Biochemist: The target is a bacterial acyl carrier protein: MMSLEQVFANALGIELATVNDALAYNSIPQWDSVAHMGLIAQLEDAYGMLLDTDDIIDMSSVGKAREILAKYDVVL

The starting nanobody, numbered sequentially rather than by an antibody scheme, is: QVQLVESGGGLVQAGGSLRLSCAASESISSFVAIGWFRQAPGPEREFVATIDGLIDRTYYRNSVKGRFTISRDNAKNTVYLQMNNMKPEDTAVYYCAAGHDILRMFKGRPDYWGQGTQVTVSS

The two are predicted to dock like this:
């Protein structure tokens, strides 16, 4: 199973080494609203689930994504 | 100036259906997001449904999933909200909204608002 950091790196087109729990929406130009929706689709595909709208909105950082995915029984 | 005009509001019995329309003054394909909010007396406007025009995906407030369907007709510059199995809690003024940022739409900060249409669900 692909790591959360690798999914983010792939979806945002950034280096894996720059991905950590503090990385946040709009903190880098690569993570804007368009990229966000693409990232959501890639997370859903990688982990076989569908995120609720509230969780899409709340996914403001890699660390937050980890917390949210735990709600869907995704083991990281 | 972008104009959004809602129609189709009215009175409906619980369990009934109603279809709202929103006509836009310019091509709806130019918006990243177009959708619906509602406001009952007192509370803020709440998100109901939107279409993400870039990926052609629809999103719904949890309380309306399975009962409401958002759709669009690009040739008519119109977006629709089909509301089925309506409940008294659906009573509100419904607003068409549009914008250029889907996350701002989700957060209740679209670029454009309509004037609203009243929907009342009697028990």
């Amino acid at each position: 199973m692909m790591s959360l950091e690798q999914v983010f790196a792939n979806a945002l087109g950034i280096e894996l080494a720059t991905v950590n729990d503090a990385l946040a929406y709009n903190s880098i130009p690569q993570w804007d609203s368009v990229a966000h929706m693409g990232l959501i689709a890639q997370l859903e595909d990688a982990y076989g689930m569908l995120l609720d709208t509230d969780d899409i909105i709340d996914m403001s950082s890699v660390g937050k994504a980890r917390e949210i995915l735990a709600k869907y029984d995704v083991v990281l | 100036q972008v104009q959004l005009v809602e129609s189709g509001g009215g009175l409906v019995q619980a369990g009934g259906s109603l279809r709202l329309s929103c006509a836009a003054s310019e091509s709806i394909s130019s918006f990243v997001a177009i959708g619906w909010f509602r406001q009952a007396p007192g509370p803020e406007r709440e998100f109901v449904a939107t279409i993400d025009g870039l990926i052609d995906r629809t999103y719904y407030r949890n309380s309306v999933k399975g009962r409401f369907t958002i759709s669009r007709d690009n040739a008519k510059n119109t977006v629709y909200l089909q509301m089925n199995n309506m409940k008294p809690e659906d009573t509100a003024v419904y607003y068409c909204a549009a914008g250029h940022d889907i996350l701002r739409m989700f957060k209740g900060r679209p670029d454009y608002w309509g004037q609203g249409t009243q929907v009342t669900v009697s028990s």

Structural biologist: All the structures and binding changes here are computed predictions, not laboratory measurements.

Biochemist: Does Tyr59Phe/Leu103Phe in the binder weaken the interaction?

Structural biologist: Yes, it is predicted to, so the starting design remains our baseline. In CDR2, residue 59 loses its hydroxyl but keeps target Met37 and Ile56, adding Thr53. In CDR3, the bulkier Phe103 keeps target Tyr25 and His36 and trades Ser33 for Ile57. Hydrogen bonds appear elsewhere, but binder Phe106 leaves target Met37 and binder Lys107 leaves target Ile57, so disturbed packing may outweigh those gains.

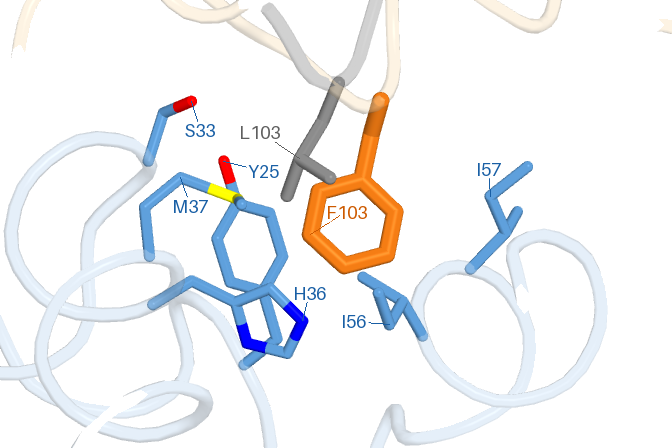
Leu103Phe, with the old side chain gray, the new one orange, and target residues including Tyr25, His36 and Ile57 blue. Dashes in these pictures mark polar contacts in a single prediction; the description keeps to bonds found in a majority of the models.

Biochemist: Is binding enhanced by Leu103Phe alone?

Structural biologist: No, predicted binding is diminished. The leucine nestles against target Tyr25, Ser33 and His36, whereas this candidate cannot be placed reliably. Both side chains are hydrophobic, which suggests the rigid ring has an unsuitable size or shape.

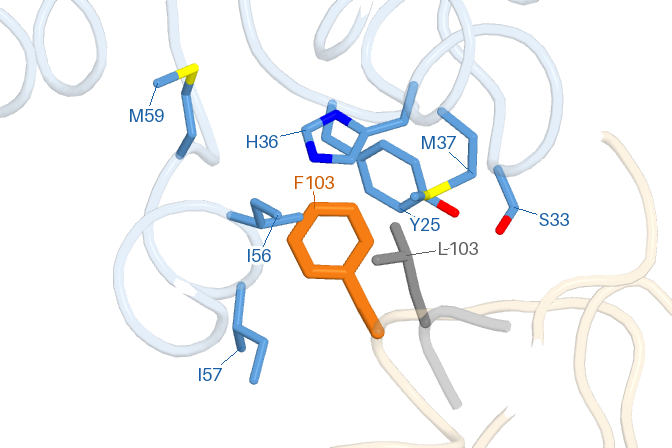
Leu103Phe near target Tyr25, Ser33, His36 and Met37.

Biochemist: Should Tyr59Arg bind worse than the baseline?

Structural biologist: Yes, far worse in the prediction. The tyrosine lies against target Met37 and Ile56, and with arginine no dependable binding arrangement emerges. A flexible, charged side chain is probably a poor substitute for a ring on that greasy surface.

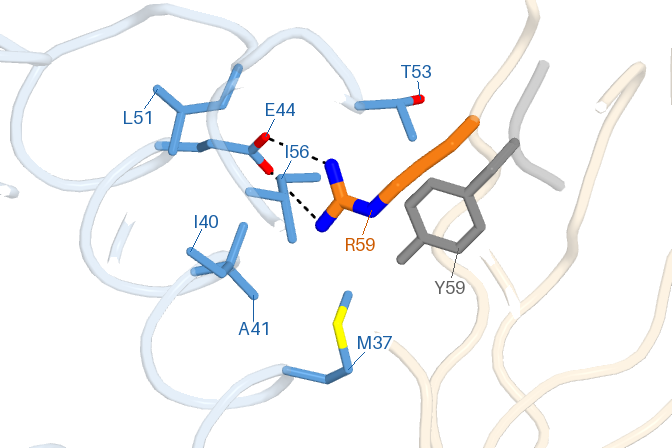
Tyr59Arg near target Met37, Glu44, Thr53 and Ile56.

Biochemist: Would ordering Phe106Ser give me a better binder?

Structural biologist: No, a much worse one is expected. Phe106 in CDR3 spans target Met37, Thr53, Ile56 and Ile57, while the serine candidate's placement is uncertain. A small polar residue presumably cannot cover this largely nonpolar patch.

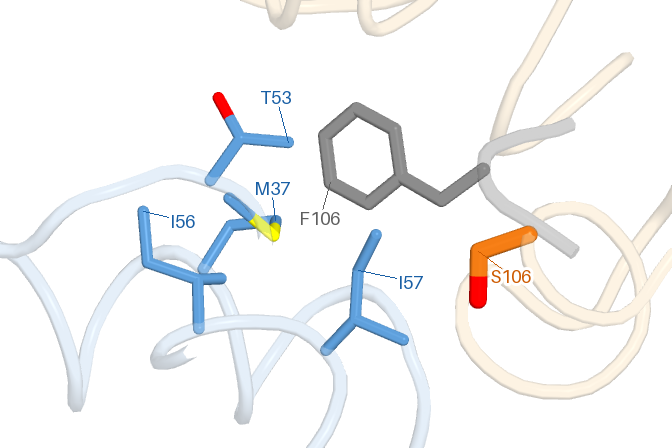
Phe106Ser beside target Met37, Thr53, Ile56 and Ile57.

Biochemist: Is Leu54Ile/Tyr59Asn likely to hurt the interaction?

Structural biologist: Yes, it is predicted to hurt. In CDR2, Ile54 keeps the leucine's contact with target Val34 and adds Met37, but Asn59 gives up target Met37 and Ile56 for Thr53. Other contacts rearrange too, with binder Phe106 coming off target Met37. Losing the aromatic ring is a plausible cause, though the edits are not separated.

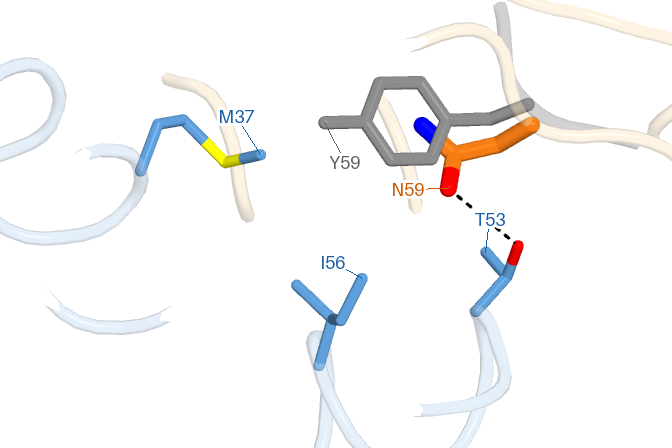
Tyr59Asn with target Met37, Thr53 and Ile56.

Biochemist: Does Met105Gln strengthen binding?

Structural biologist: No, modelled binding gets weaker. Neither side chain at this CDR3 position touches the target consistently. Elsewhere, binder Phe47 gains contact with target Thr53, and binder Asp101 gains a hydrogen bond to target Ser33, so the contacts do not explain the decline.

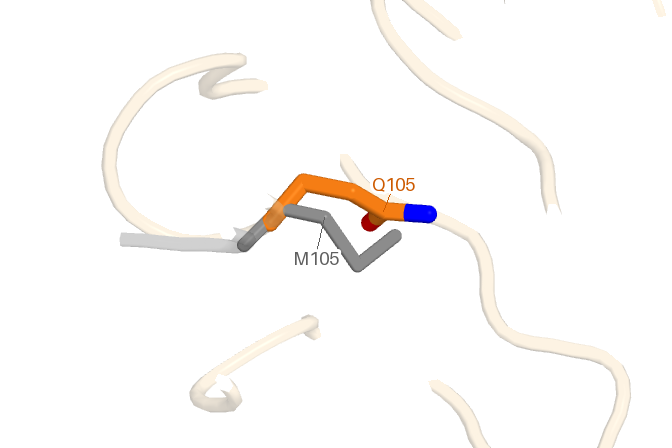
Met105Gln, with no target residue near enough to draw.

Biochemist: Does Asp101Asn/Phe106Leu weaken the interaction?

Structural biologist: No, the predicted interaction tightens, and this candidate becomes the baseline. Where Asp101 only grazes target Ser33, the neutral Asn101 rests against it and forms a hydrogen bond. Leu106 keeps target Thr53 and Ile57 but releases Met37 and Ile56. Binder Leu103 now reaches target Met37 and framework Phe47 meets target Thr53, while binder Leu54 leaves target Val34. A smaller hydrophobe may let its neighbours settle closer, but either edit could be responsible.

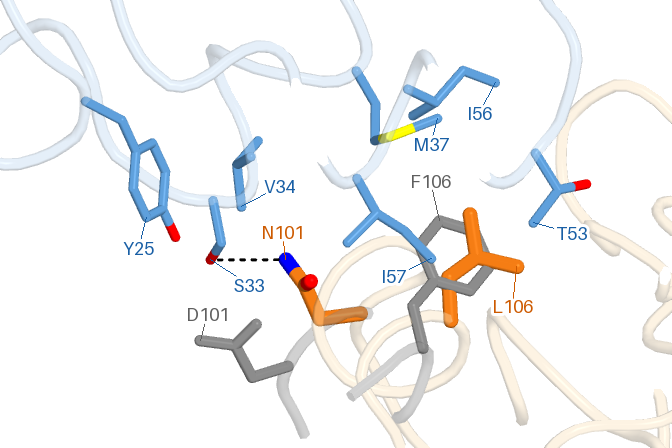
Asp101Asn/Phe106Leu near target Ser33, Met37, Thr53 and Ile57.

Biochemist: Is binding enhanced by Arg57Asn on that new baseline?

Structural biologist: No, it is greatly diminished in the prediction. Arg57 in CDR2 forms a salt bridge with target Glu44, whereas asparagine merely brushes target Ala41. It seems to lack both the reach and the positive charge that the glutamate favors.

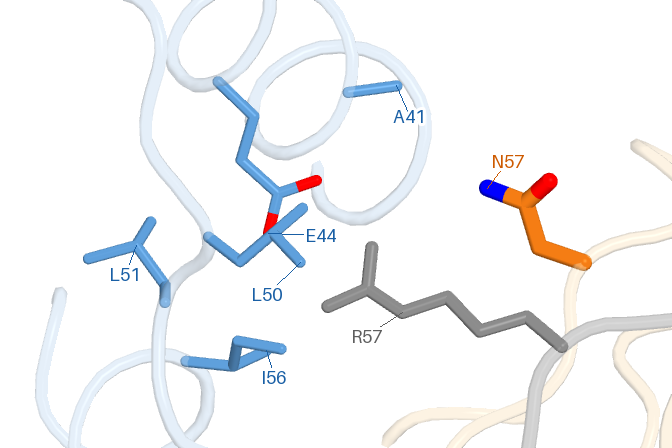
Arg57Asn near target Ala41, Glu44 and Leu51.

Biochemist: In deciding what to keep, should I expect Ile102Val to bind worse?

Structural biologist: No, it is predicted to bind better, and it joins the baseline. Both residues sit in CDR3 against target Met37. Valine keeps the branched, hydrophobic character with one carbon fewer. It might fit more easily, but the unchanged contact does not reveal why it helps.

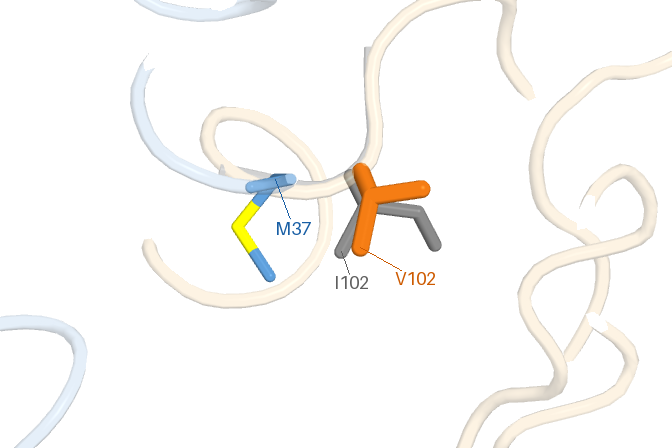
Ile102Val beside target Met37.

Biochemist: Would Tyr59Trp/Leu103Ile give me a better binder than I have now?

Structural biologist: No, a far worse one is predicted. In the baseline, Tyr59 covers target Met37 and Ile56, and Leu103 fits among target Tyr25, Ser33, His36 and Met37. This candidate has no trustworthy placement. A larger ring or a moved branch point could each spoil the fit, suggesting that hydrophobicity alone is not enough.

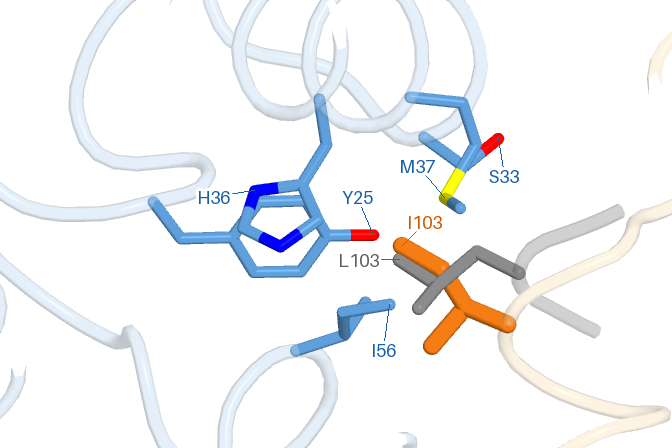
Leu103Ile among target Tyr25, Ser33, His36 and Met37.

Biochemist: Is Tyr59Met/Leu106Gly likely to hurt?

Structural biologist: Yes, it is expected to hurt badly. The edits remove the ring lying on target Met37 and Ile56 and the side chain covering target Thr53 and Ile57, and the resulting complex is uncertain. Methionine is more flexible than tyrosine, and glycine loosens the backbone, so lost packing and lost rigidity may both contribute.

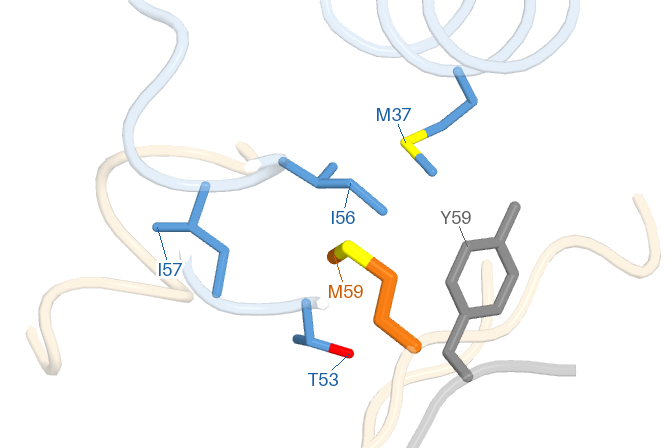
Tyr59Met near target Met37, Thr53, Ile56 and Ile57.

Biochemist: Does Arg57Asn/Leu106Ile strengthen binding?

Structural biologist: No, computed binding gets much weaker. Residue 57 loses its salt bridge to target Glu44 and a hydrogen bond to the backbone of target Leu51. Ile106 keeps target Thr53 and Ile57 and adds Met37. Since Arg57Asn alone is very damaging on an earlier baseline, it is the likelier cause.

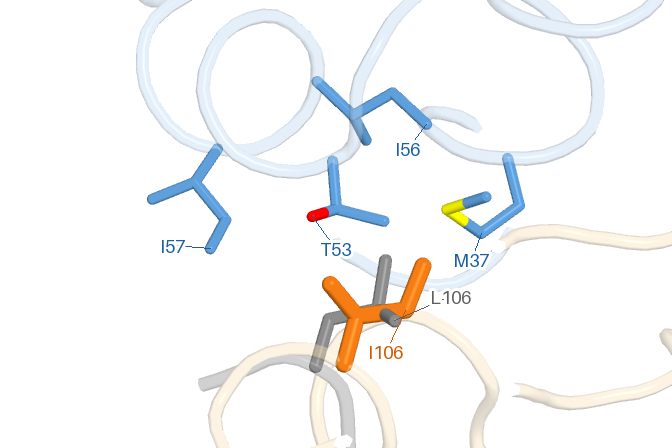
Leu106Ile beside target Met37, Thr53, Ile56 and Ile57.

Biochemist: Does Arg57Lys/Leu103Arg weaken the interaction?

Structural biologist: Yes, the predicted interaction weakens sharply, and the new contacts cannot be assigned reliably. Lysine stays positive but may not reproduce arginine's bonds to target Glu44 and the Leu51 backbone. Arg103 brings a long, charged side chain to the leucine's site by target Tyr25, His36 and Met37. That alone might be damaging, so lysine cannot be judged separately.

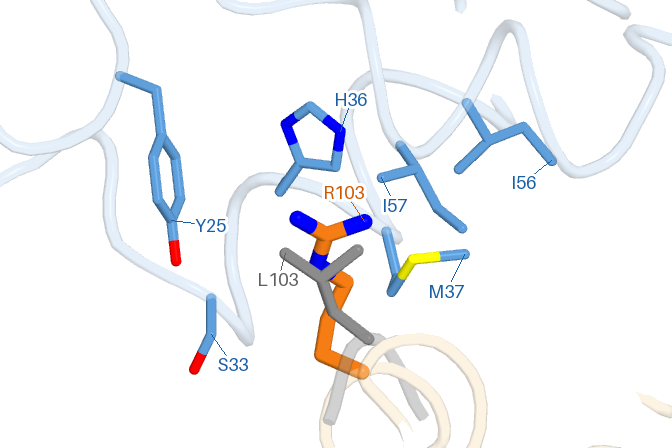
Leu103Arg, with the variant overlaid on the earlier design's pose, near target Tyr25, His36 and Met37.

Biochemist: Is binding enhanced by Tyr59Val?

Structural biologist: No, modelled binding is greatly diminished. In place of tyrosine's packing against target Met37 and Ile56, valine only skims Met37 and Thr53. The binder shifts, breaking the salt bridges from its Arg57 to target Glu44 and from its Lys65 to target Asp52. This suggests the tyrosine also helps hold the binder where those charges can pair.

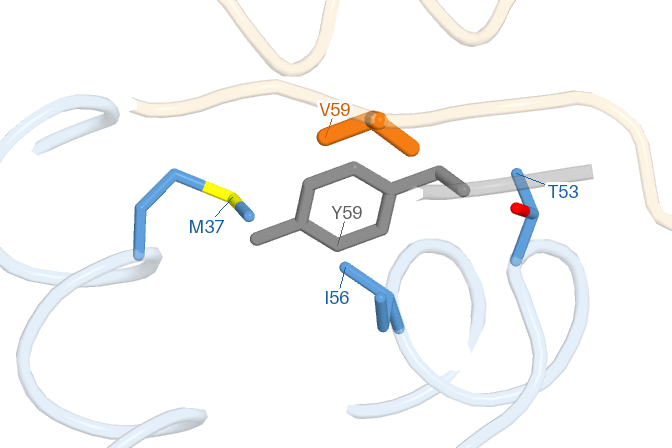
Tyr59Val with target Met37, Thr53 and Ile56.

Biochemist: Should Asn101Asp/Arg104Tyr bind worse than the baseline?

Structural biologist: No, it is predicted to bind better, and both edits carry forward. Residue 101 returns to aspartate and keeps its hydrogen bond to target Ser33. Arg104 in CDR3 has no persistent partner on the target, whereas Tyr104 leans against that same serine. The added packing may help, as might the loop's more negative charge, but neither edit is isolated.

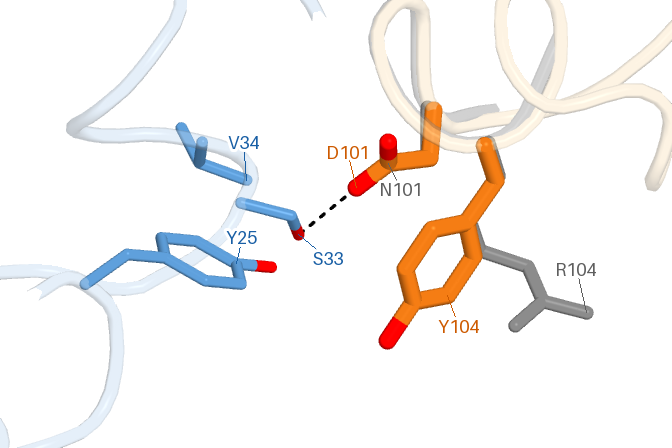
Asn101Asp/Arg104Tyr near target Tyr25, Ser33 and Val34.

Biochemist: Would ordering Arg57Ile/Val102Phe give me a better binder?

Structural biologist: No, a much worse one is expected. Ile57 exchanges the salt bridge with target Glu44 for contact with Val34 and Met37. Phe102 keeps target Met37, adds Ser33 and Val34, and hydrogen-bonds through its backbone to that serine. The binder shifts, and its framework loses contacts: Phe47 and Tyr60 with target Thr53, and Lys65 with target Asp52. The extra hydrophobic contact apparently cannot repay those losses.

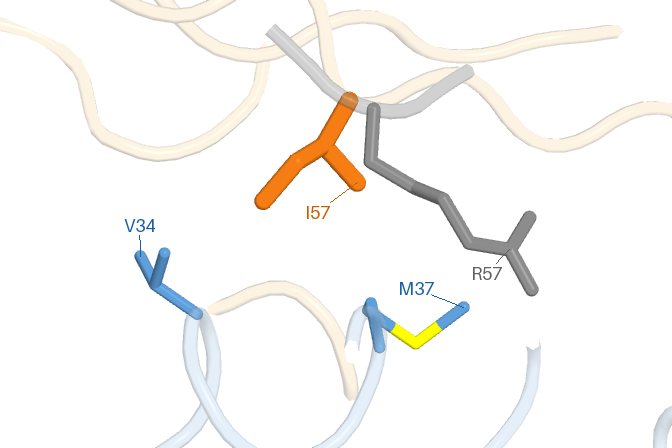
Arg57Ile, with the old binder overlaid on the new pose, beside target Val34 and Met37.

Biochemist: Is Leu103Tyr/Leu106Phe likely to hurt the interaction?

Structural biologist: Yes, severely, according to the prediction. Tyr103 retains the leucine's partners and adds a hydrogen bond to the backbone of target Ile57. Phe106 adds target Ile56 to Met37, Thr53 and Ile57, while binder Lys107 loses target Ile57. Two larger rings might crowd the loop, but the contacts alone do not account for so large a drop.

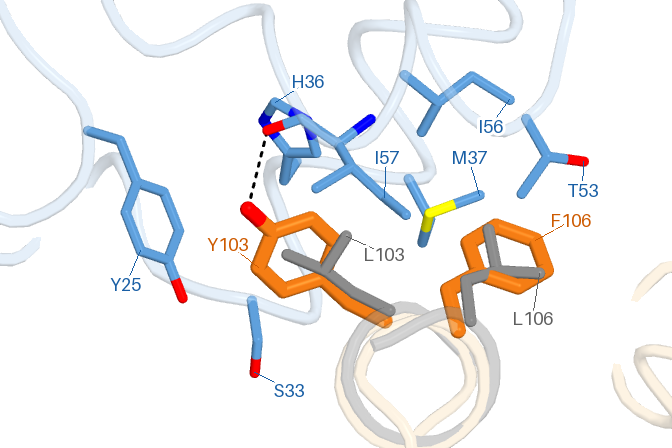
Leu103Tyr/Leu106Phe among target Tyr25, His36, Met37, Ile56 and Ile57.

Biochemist: Does Arg57Glu/Leu103Ser strengthen binding?

Structural biologist: No, predicted binding gets far weaker, with no convincing placement on the target. Glu57 reverses the charge that pairs with target Glu44 and would probably repel it. Ser103 removes most of the side chain that fits against target Tyr25, Ser33, His36 and Met37. Either change could be costly.

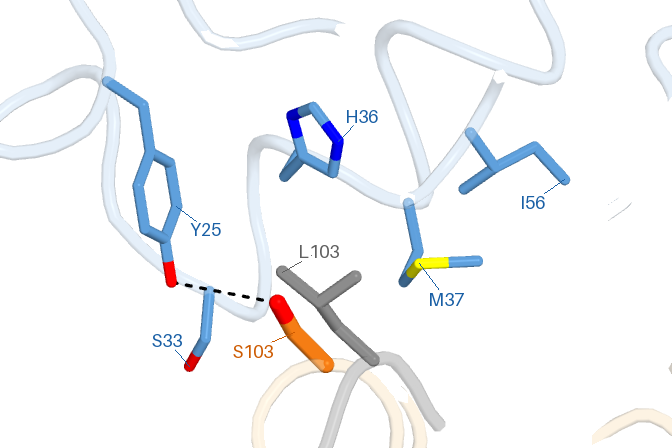
Leu103Ser near target Tyr25, Ser33, His36 and Met37.

Biochemist: Which design comes out best overall?

Structural biologist: The one carrying Ile102Val/Arg104Tyr/Phe106Leu, with residue 101 back at its original aspartate. It is predicted to bind far better than the start, and its interface is modelled with confidence. Its sequence is: QVQLVESGGGLVQAGGSLRLSCAASESISSFVAIGWFRQAPGPEREFVATIDGLIDRTYYRNSVKGRFTISRDNAKNTVYLQMNNMKPEDTAVYYCAAGHDVLYMLKGRPDYWGQGTQVTVSS

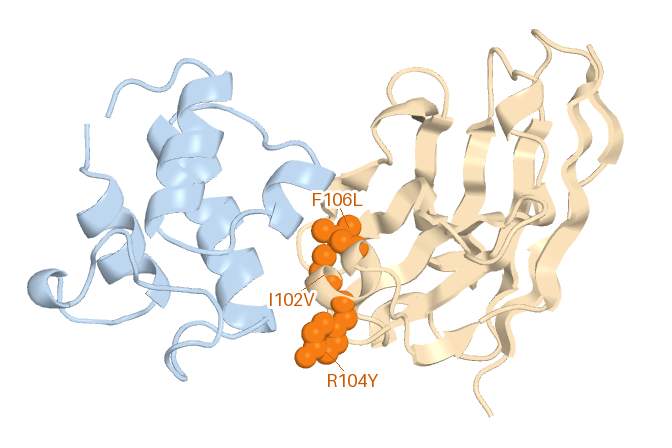
The final complex, with the target pale blue, the binder pale orange, and side chains that differ from the start as orange spheres.

Biochemist: What does this target want from a binder?

Structural biologist: The predictions favor closely fitted hydrophobic cover over target Met37, Thr53, Ile56 and Ile57, supported by salt bridges. In CDR2, that means a long, positive Arg57 facing target Glu44 and an aromatic Tyr59 over target Met37 and Ile56. The framework adds Lys65 opposite target Asp52, with Phe47 and the Tyr60 backbone at target Thr53, although no edit tests these.

In CDR3, they favor moderately sized aliphatic residues: Val102 on target Met37, Leu103 by target Tyr25 and His36, and Leu106 on target Thr53 and Ile57. Around target Ser33, the best design offers a hydrogen bond from Asp101 and a ring from Tyr104. Binder Met105 is preferred to glutamine despite lacking a steady contact.

They argue against removing the positive charge at binder position 57, shrinking 106 to serine or glycine, or putting rings at 102 or 103, though several of those edits appear only in pairs. Every candidate that replaces binder Arg57, Tyr59 or Leu103 is predicted to bind worse, even when it gains contacts elsewhere.